Mutational analysis of a nanobody designed against an aminoglycoside nucleotidyltransferase

The starting design was a nanobody (VHH) modelled against a helix, neighbouring strands and an acidic loop of an aminoglycoside nucleotidyltransferase from Actinomycetes. All structures and binding effects described here were computed, not measured.

Target sequence: MPTSTPPGSRTTIDDVLFLLSLAEHAGARLWIDGGWGVDALLGAQTREHGDLDVAIEQRHLGPFLDGLSGHGFVPVEEEGATEWNFLMRNATGVVVDLHVIVVDAEGNGVLGPPEAGNAYPAASLTGRGTIADRPVDCITADWAVRFRDAYTGDAADRADVQALCRRFALPVPQQYQGIG

Starting nanobody: EVQLVESGGGLVQPGGSLRLSCAASGFTFNIPFMSWVRQAPGKGLEWVATIILPASYTYYVDSVKGRFTISRDNAKKSLYLQMNSLRAEDTAVYYCARLRNFDLDPSDALDILHRGQGTLVTVSS

Predicted complex (target, then binder):
């Protein structure tokens, strides 16, 4: 479920900690996905990131949007944006990529109409990691690897997958084997 | 193909009310947010209000806060703007719009992806 980040966007570790605090104030549980999700699993920042990818339950979205709006974030419509997956950006270029979910009876985080087939499997939502020693919920390592194998990965995907597979003793998908 | 059709404009006295409607077609209304913008005679476009659809979370330009309410009807695939306590300065052509982004500072340019033909609101004695 990759999304494009606007050119020139940069979301630093301090931005992540700030955004997590906004979510906590709003009572909104977040699961970190994407590049920051990989770094959370590894316990250290491995590269610069353009945005923070998070899954958030629809029922908590309003309070979280209120916190974001109070700090100058507005929605941005990029190609492929839907009501269930869209960006919020502030004037300094901090970007949050929202994946809006409804948790079903089996624990899957469904993005939008069930017939669209987009979901975080329940097992993927059990990951735990740290950002600057702060405990966070995130996508599990095995699902983070599996999600990146659903498309042709780039150099960042290769680095992320190789680091996760080494750290967590996971099989490396064929496209990520060898030097990129 | 996305099409947006505004309606509900007209002539109203200061202090009056109007309700604008926007019918969207050519898509299932699964976009993340929708907006109203307006253009007063001889002026540029001004952002008025935005609703983030999955949470019904709303933004308003300061000049209309407390007087205007943006809303949607999922069953009818429609967007509305309830305008109360209208003033002469609200006279404009109002457009339902899909924006790439917007800025609460009116000095910034709007990046409009789609808009309709507009509906004229005239506030005059």
């Amino acid at each position: 479920m990759p999304t494009s980040t606007p050119p020139g966007s940069r979301t630093t570790i301090d931005d992540v900690l700030f955004l997590l605090s906004l979510a906590e104030h709003a009572g909104a549980r977040l699961w970190i996905d994407g590049g920051w999700g990989v770094d959370a699993l590894l316990g250290a920042q491995t590269r610069e990131h353009g945005d923070l990818d998070v899954a958030i339950e629809q029922r908590h979205l309003g309070p979280f949007l209120d916190g974001l709006s109070g700090h100058g974030f507005v929605p941005v419509e990029e190609e492929g944006a839907t009501e269930w997956n869209f960006l919020m950006r502030n004037a300094t270029g901090v970007v949050v990529d929202l994946h809006v979910i409804v948790v079903d009876a089996e624990g899957n985080g469904v993005l939008g109409p069930p017939e669209a087939g987009n979901a975080y499997p329940a097992a993927s939502l059990t990951g735990r990691g740290t950002i600057a020693d702060r405990p966070v919920d995130c996508i599990t390592a095995d699902w983070a690897v599996r999600f990146r194998d659903a498309y042709t990965g780039d150099a960042a995907d290769r680095a992320d997958v190789q680091a996760l597979c080494r750290r967590f003793a996971l099989p490396v998908p064929q496209q990520y084997q060898g030097i990129g | 193909e996305v099409q947006l059709v505004e309606s509900g404009g007209g002539l109203v006295q200061p202090g009056g009310s109007l309700r604008l409607s926007c019918a969207a077609s050519g898509f299932t209304f699964n976009i993340p947010f929708m907006s109203w913008v307006r253009q007063a005679p001889g002026k540029g476009l001004e952002w008025v209000a935005t609703i983030i659809l999955p949470a019904s979370y709303t933004y308003y330009v300061d000049s209309v806060k407390g007087r205007f309410t943006i809303s949607r009807d999922n069953a009818k695939k429609s967007l509305y703007l309830q305008m109360n306590s209208l003033r002469a300065e609200d006279t404009a052509v109002y457009y339902c719009a899909r924006l790439r982004n917007f800025d609460l500072d009116p000095s910034d340019a709007l990046d409009i992806l789609h808009r309709g033909q507009g509906t004229l609101v005239t506030v005059s004695s």

Residues were numbered sequentially along each chain, without an antibody numbering scheme. In CDR1, binder Asn30 formed a backbone hydrogen bond with target Glu83, while binder Pro32 and Phe33 lay against target Glu77 and its surroundings. CDR2 covered target Leu61, Leu65, Pro75, Phe86 and Met88. CDR3 followed the target strand from Val74, with binder Arg98 forming a salt bridge to target Glu77. This design was the first reference, and each mutant was built on and compared with the reference of the time.

1. Pro32Tyr, when placed in the reference, was predicted to be highly unfavorable to binding. The CDR1 proline had nestled against target Glu77, Ala81, Thr82 and Phe86, whereas the mutant could not be positioned reliably. The site probably lacked room for a large aromatic ring.

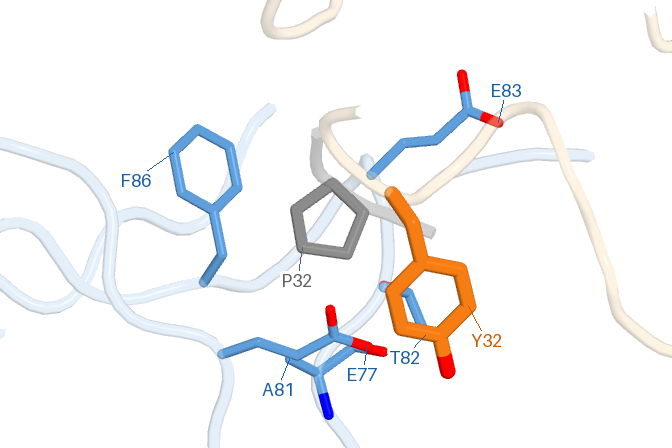
Pro32Tyr overlaid on the reference pose, with the old side chain gray, the new one orange, and target Glu77, Ala81, Thr82, Glu83 and Phe86 blue. The close-ups each come from a single predicted structure, whose polar contacts are dashed; the description keeps to bonds found in a majority of the models.

2. Relative to the reference, Phe29Leu/Ile31Glu was predicted to strongly disfavor complex formation. Both CDR1 residues had grazed target Glu83, and the isoleucine also target Glu77 and Thr82. No dependable binding mode emerged. Repulsion between the new carboxylate and the acidic loop was plausible, but the two mutations were not separated.

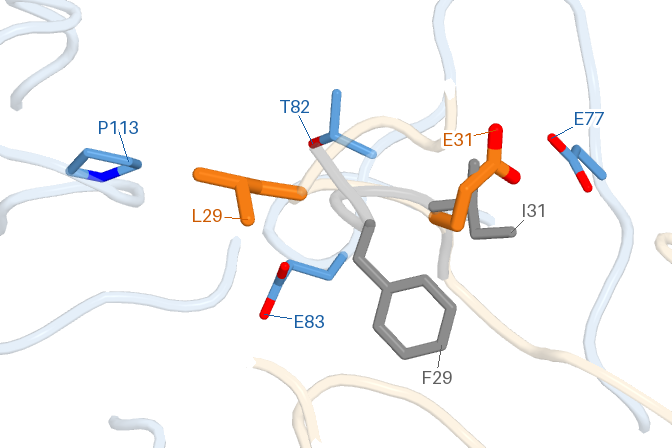
Phe29Leu/Ile31Glu overlaid on the reference pose beside target Glu77, Thr82, Glu83 and Pro113.

3. Ile31Val/Tyr59Arg in the binder greatly weakened predicted binding. In CDR2, Tyr59 had rested on target Ser69 and Pro75 and hydrogen-bonded to the backbone of target Phe73. The mutant's placement was uncertain. Losing the ring may have mattered more than shortening the peripheral isoleucine, although neither change was tested alone.

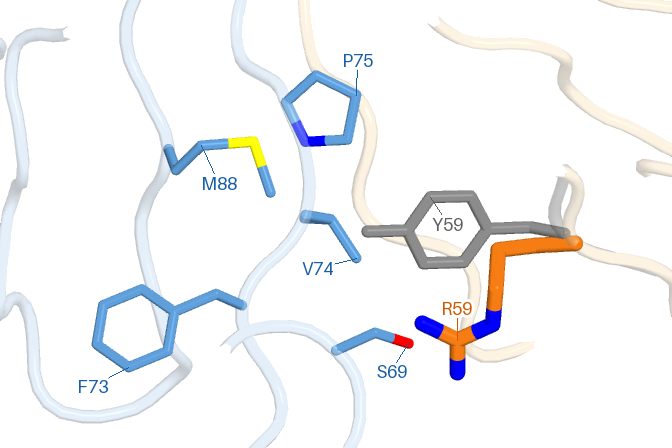
Tyr59Arg overlaid on the reference pose near target Ser69, Phe73 and Pro75.

4. With Ile31Pro adopted, the target was expected to be held more tightly. Like the isoleucine, the proline only brushed target Glu77, Thr82 and Glu83, but binder Leu53 gained packing against target Glu83. Because proline restricts the backbone, it may have steadied CDR1 in a suitable shape. This mutant became the reference.

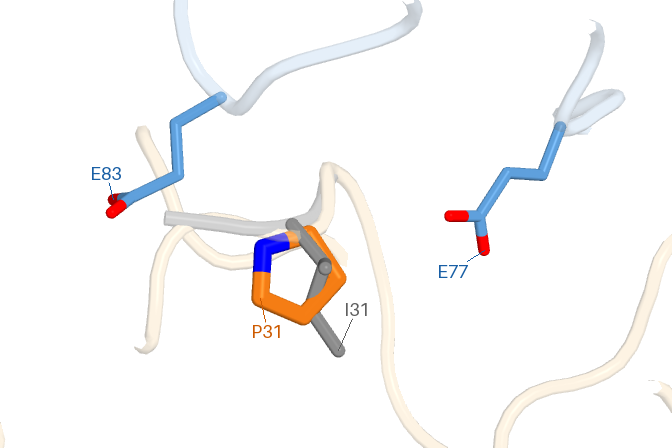
Ile31Pro beside target Glu77 and Glu83.

5. Introduced into the reference, Phe33Tyr appeared highly unfavorable to modelled binding. The CDR1 phenyl ring had lain across target Pro75, Val76 and Glu77, and no convincing complex formed with tyrosine. The added hydroxyl may have been crowded, or buried without a hydrogen-bonding partner.

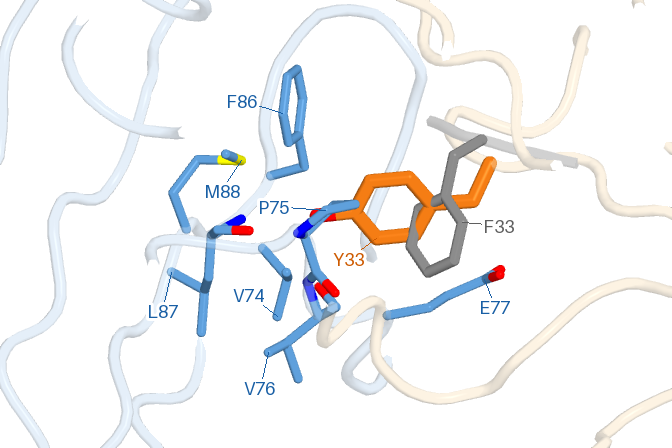
Phe33Tyr overlaid on the reference pose among target Pro75, Val76, Glu77, Phe86 and Met88.

6. Compared with the reference, Leu99Phe was computed to sharply disfavor association. This CDR3 leucine had made only glancing contact with target Glu77, yet the mutant lacked a well-defined placement. The contacts did not explain so large an effect.

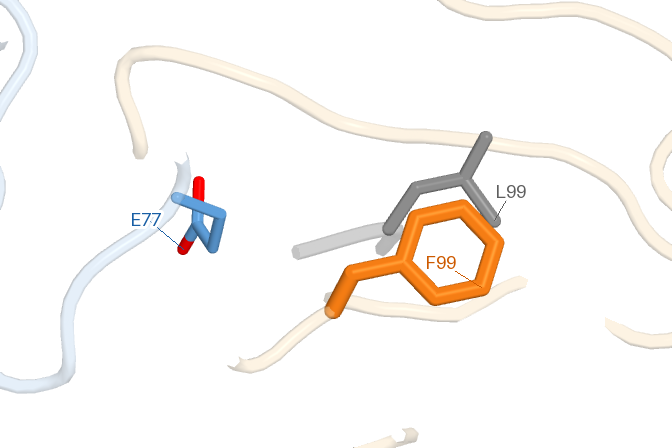
Leu99Phe beside target Glu77.

7. Asn101Tyr in the binder strengthened predicted binding. Old and new CDR3 side chains both lay against target Val76, where an aromatic ring plausibly offered a better nonpolar surface. Elsewhere, binder Phe29 gained packing with target Trp84 and Pro113, and binder Asn30 added a hydrogen bond to target Glu83, suggesting an adjustment across the interface. The mutation was carried forward.

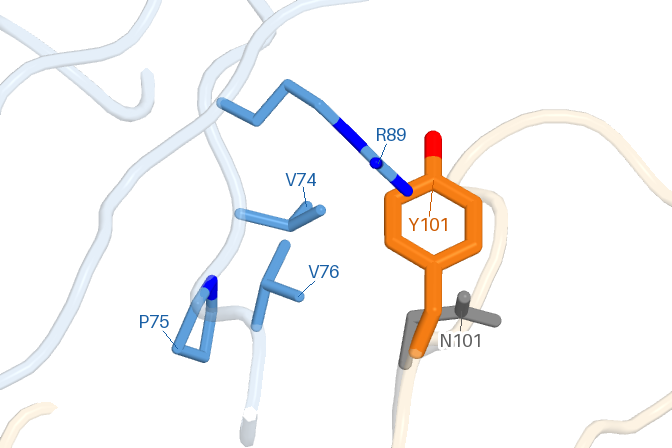
Asn101Tyr with target Val74, Pro75, Val76 and Arg89.

8. Were Asp103Ser adopted, the target was expected to be held more weakly. Neither residue at this CDR3 position engaged the target consistently. Binder Tyr57 gained a hydrogen bond to target Ser69, but the contacts just acquired by binder Phe29 and Asn30 disappeared. The aspartate, which was retained, may have acted indirectly through loop conformation.

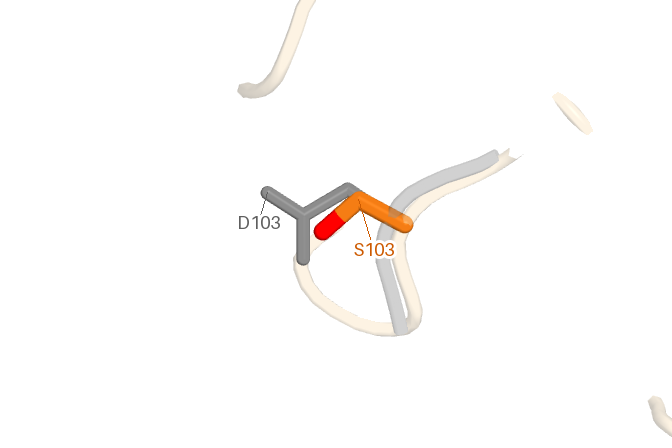
Asp103Ser, with no target residue near enough to be shown.

9. Pro54Ser, when placed in the reference, was predicted to be very unfavorable to binding. The CDR2 proline had contacted target Leu61, Glu83 and Phe86, with a hydrogen bond from its backbone to target Gln58. The mutant found no reliable orientation, perhaps because a small polar side chain covered this partly hydrophobic patch poorly.

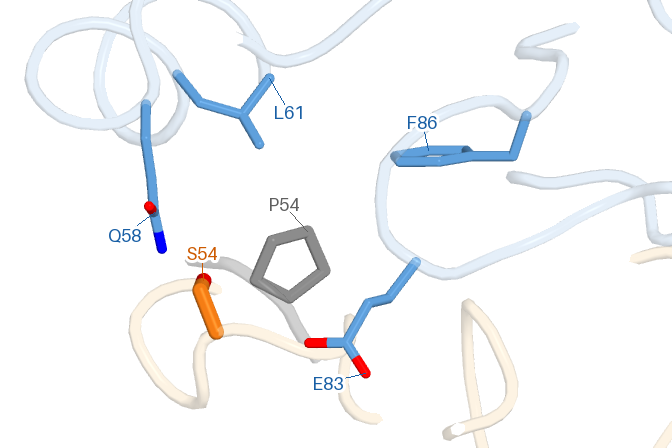
Pro54Ser overlaid on the reference pose with target Gln58, Leu61, Glu83 and Phe86.

10. Relative to the reference, Pro54Leu/Ala109Pro was predicted to favor complex formation. Binder Leu54 gave up the backbone hydrogen bond and the contact with target Phe86, but fitted against target Gln58, Leu61, Glu83, Trp84 and Val100. Position 109 in CDR3 made no persistent target contact before or after. The leucine's longer nonpolar reach was the likelier explanation, though its contribution was not isolated. Both mutations entered the reference.

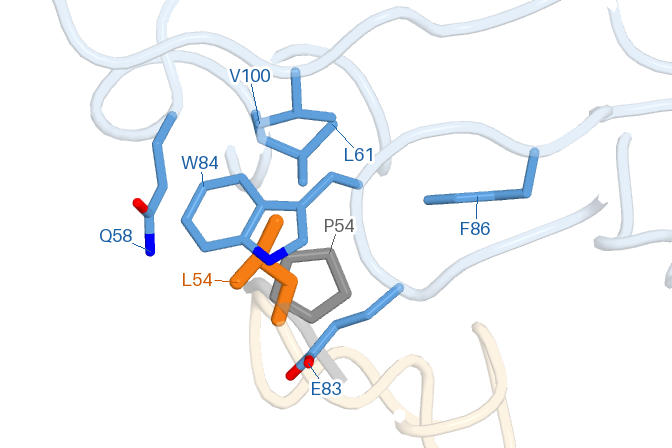
Pro54Leu among target Gln58, Leu61, Glu83, Trp84, Phe86 and Val100.

11. Phe102Tyr in the binder weakened computed binding. The CDR3 ring still lay on target Val74 and Pro75, but binder Tyr59 lost its hydrogen bond to the target Phe73 backbone and its packing with target Val74. The new hydroxyl may have disturbed that tyrosine, which shared the same stretch of target surface.

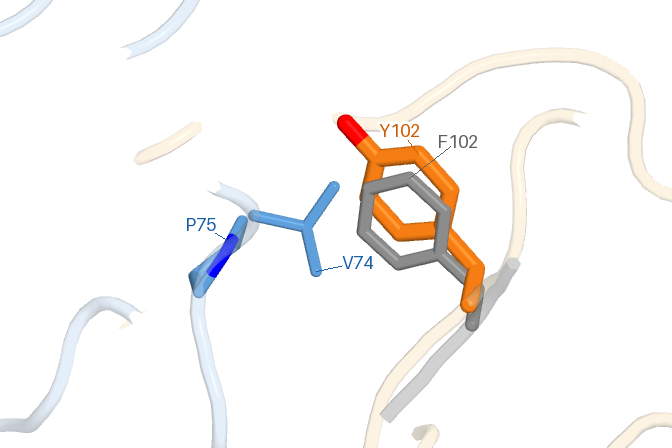
Phe102Tyr against target Val74 and Pro75.

12. With Phe33Leu/Tyr57His in place, the target was expected to be held far more weakly. Binder Leu33 kept target Pro75 and Glu77 but no longer reached Val76. On the target helix, binder His57 retained packing with Leu65 and Asp66 and the hydrogen bond to Asp66, exchanging contact with Ser69 for packing and a backbone hydrogen bond at Gly62. Binder Tyr59 switched its hydrogen bond from target Phe73 to Ser69, binder Ile52 lost target Met88, and binder Phe29 gained target Ala116. The new contacts apparently did not offset the losses, and neither mutation could be blamed alone.

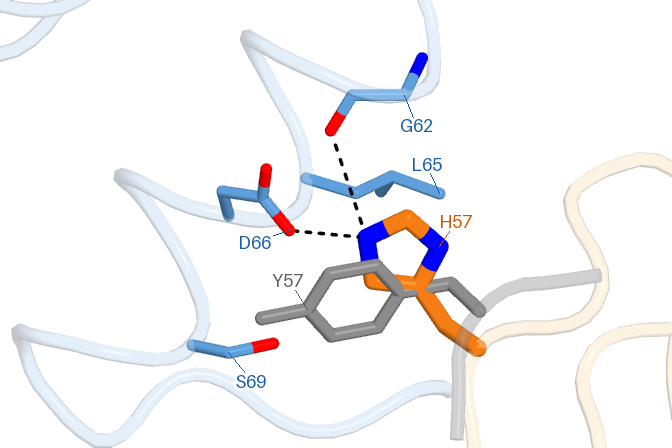
Tyr57His with target Gly62, Leu65, Asp66 and Ser69.

13. Introduced into the reference, Pro32Thr appeared strongly unfavorable to modelled binding. The proline's fit against target Glu77, Ala81, Thr82 and Phe86 gave way to an uncertain complex. Since both threonine and tyrosine fared badly, proline's ring shape or backbone constraint probably mattered beyond size alone.

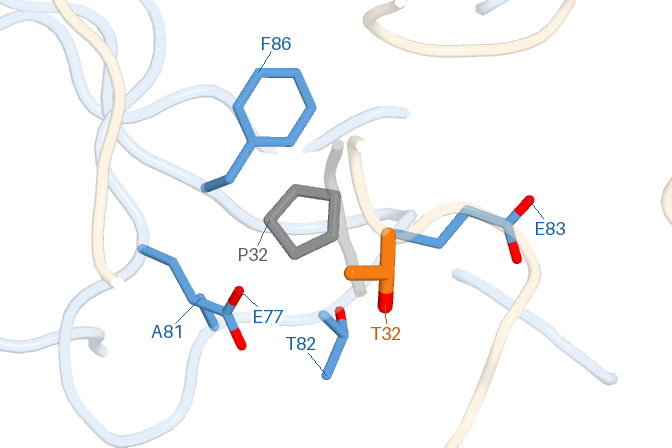
Pro32Thr overlaid on the reference pose with target Glu77, Ala81, Thr82, Glu83 and Phe86.

14. Compared with the reference, Leu113Glu was predicted to disfavor association. The CDR3 leucine had leaned on target Glu77, whereas the glutamate made no lasting target contact. Lost packing and repulsion between like charges were both reasonable explanations.

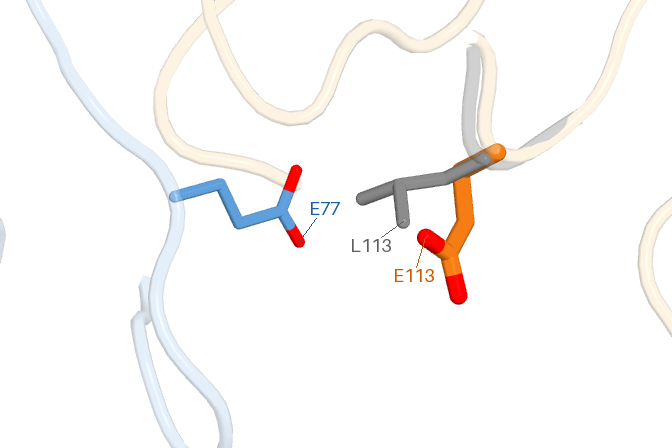
Leu113Glu near target Glu77.

15. Phe33Leu/Leu99His in the binder greatly weakened predicted binding. The phenylalanine had covered target Pro75, Val76 and Glu77, and the leucine had skimmed that same glutamate. The mutant could not be placed with confidence. Earlier single mutations had shown both positions to be sensitive, so either change could have been responsible.

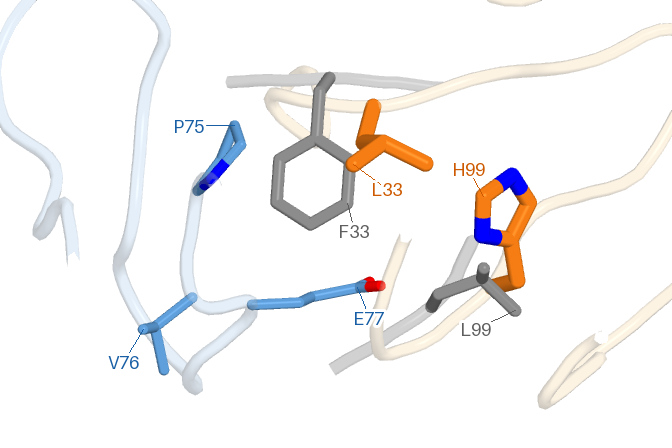
Phe33Leu/Leu99His with target Pro75, Val76 and Glu77.

The best design was mutant 10, which carried Ile31Pro/Pro54Leu/Asn101Tyr/Ala109Pro and was predicted to bind far better than the starting nanobody. Its confidently modelled interface included salt bridges from binder Arg72, Arg98 and Arg100 to target Glu83, Glu77 and Glu78, respectively.

Final nanobody: EVQLVESGGGLVQPGGSLRLSCAASGFTFNPPFMSWVRQAPGKGLEWVATIILLASYTYYVDSVKGRFTISRDNAKKSLYLQMNSLRAEDTAVYYCARLRYFDLDPSDPLDILHRGQGTLVTVSS

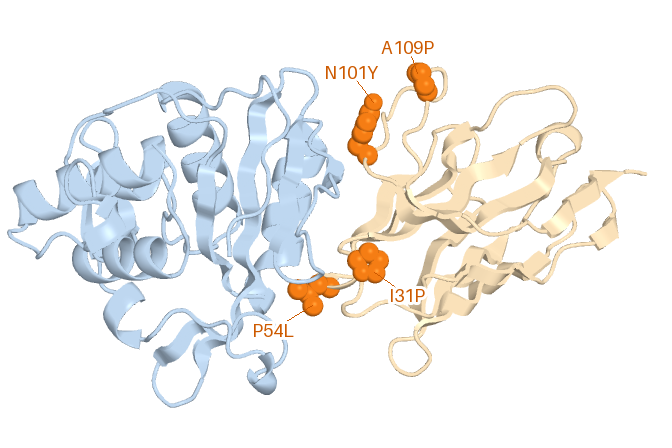
The final complex, with the target pale blue, the binder pale orange and side chains differing from the start shown as orange spheres.

Overall, the predictions favored a binder that covered the target's nonpolar surface closely and met its acidic loop with arginines and backbone hydrogen bonds. In CDR1, they favored proline at positions 31 and 32. Along target Val74 to Val76, they favored aromatic binder residues: phenylalanine at 33 and 102, and tyrosine at 101 and probably 59. In CDR2, Ile52 and Tyr57 supplied packing against the target helix, and position 54 appeared to want a nonpolar side chain, with leucine preferred in the company of binder Pro109. The predictions argued against adding hydroxyls to binder Phe33 or Phe102, placing serine at 54, and bringing glutamate near the acidic loop at 113 or possibly 31. They also favored keeping binder Leu99 and Asp103, where substitution was costly despite little or no direct contact with the target.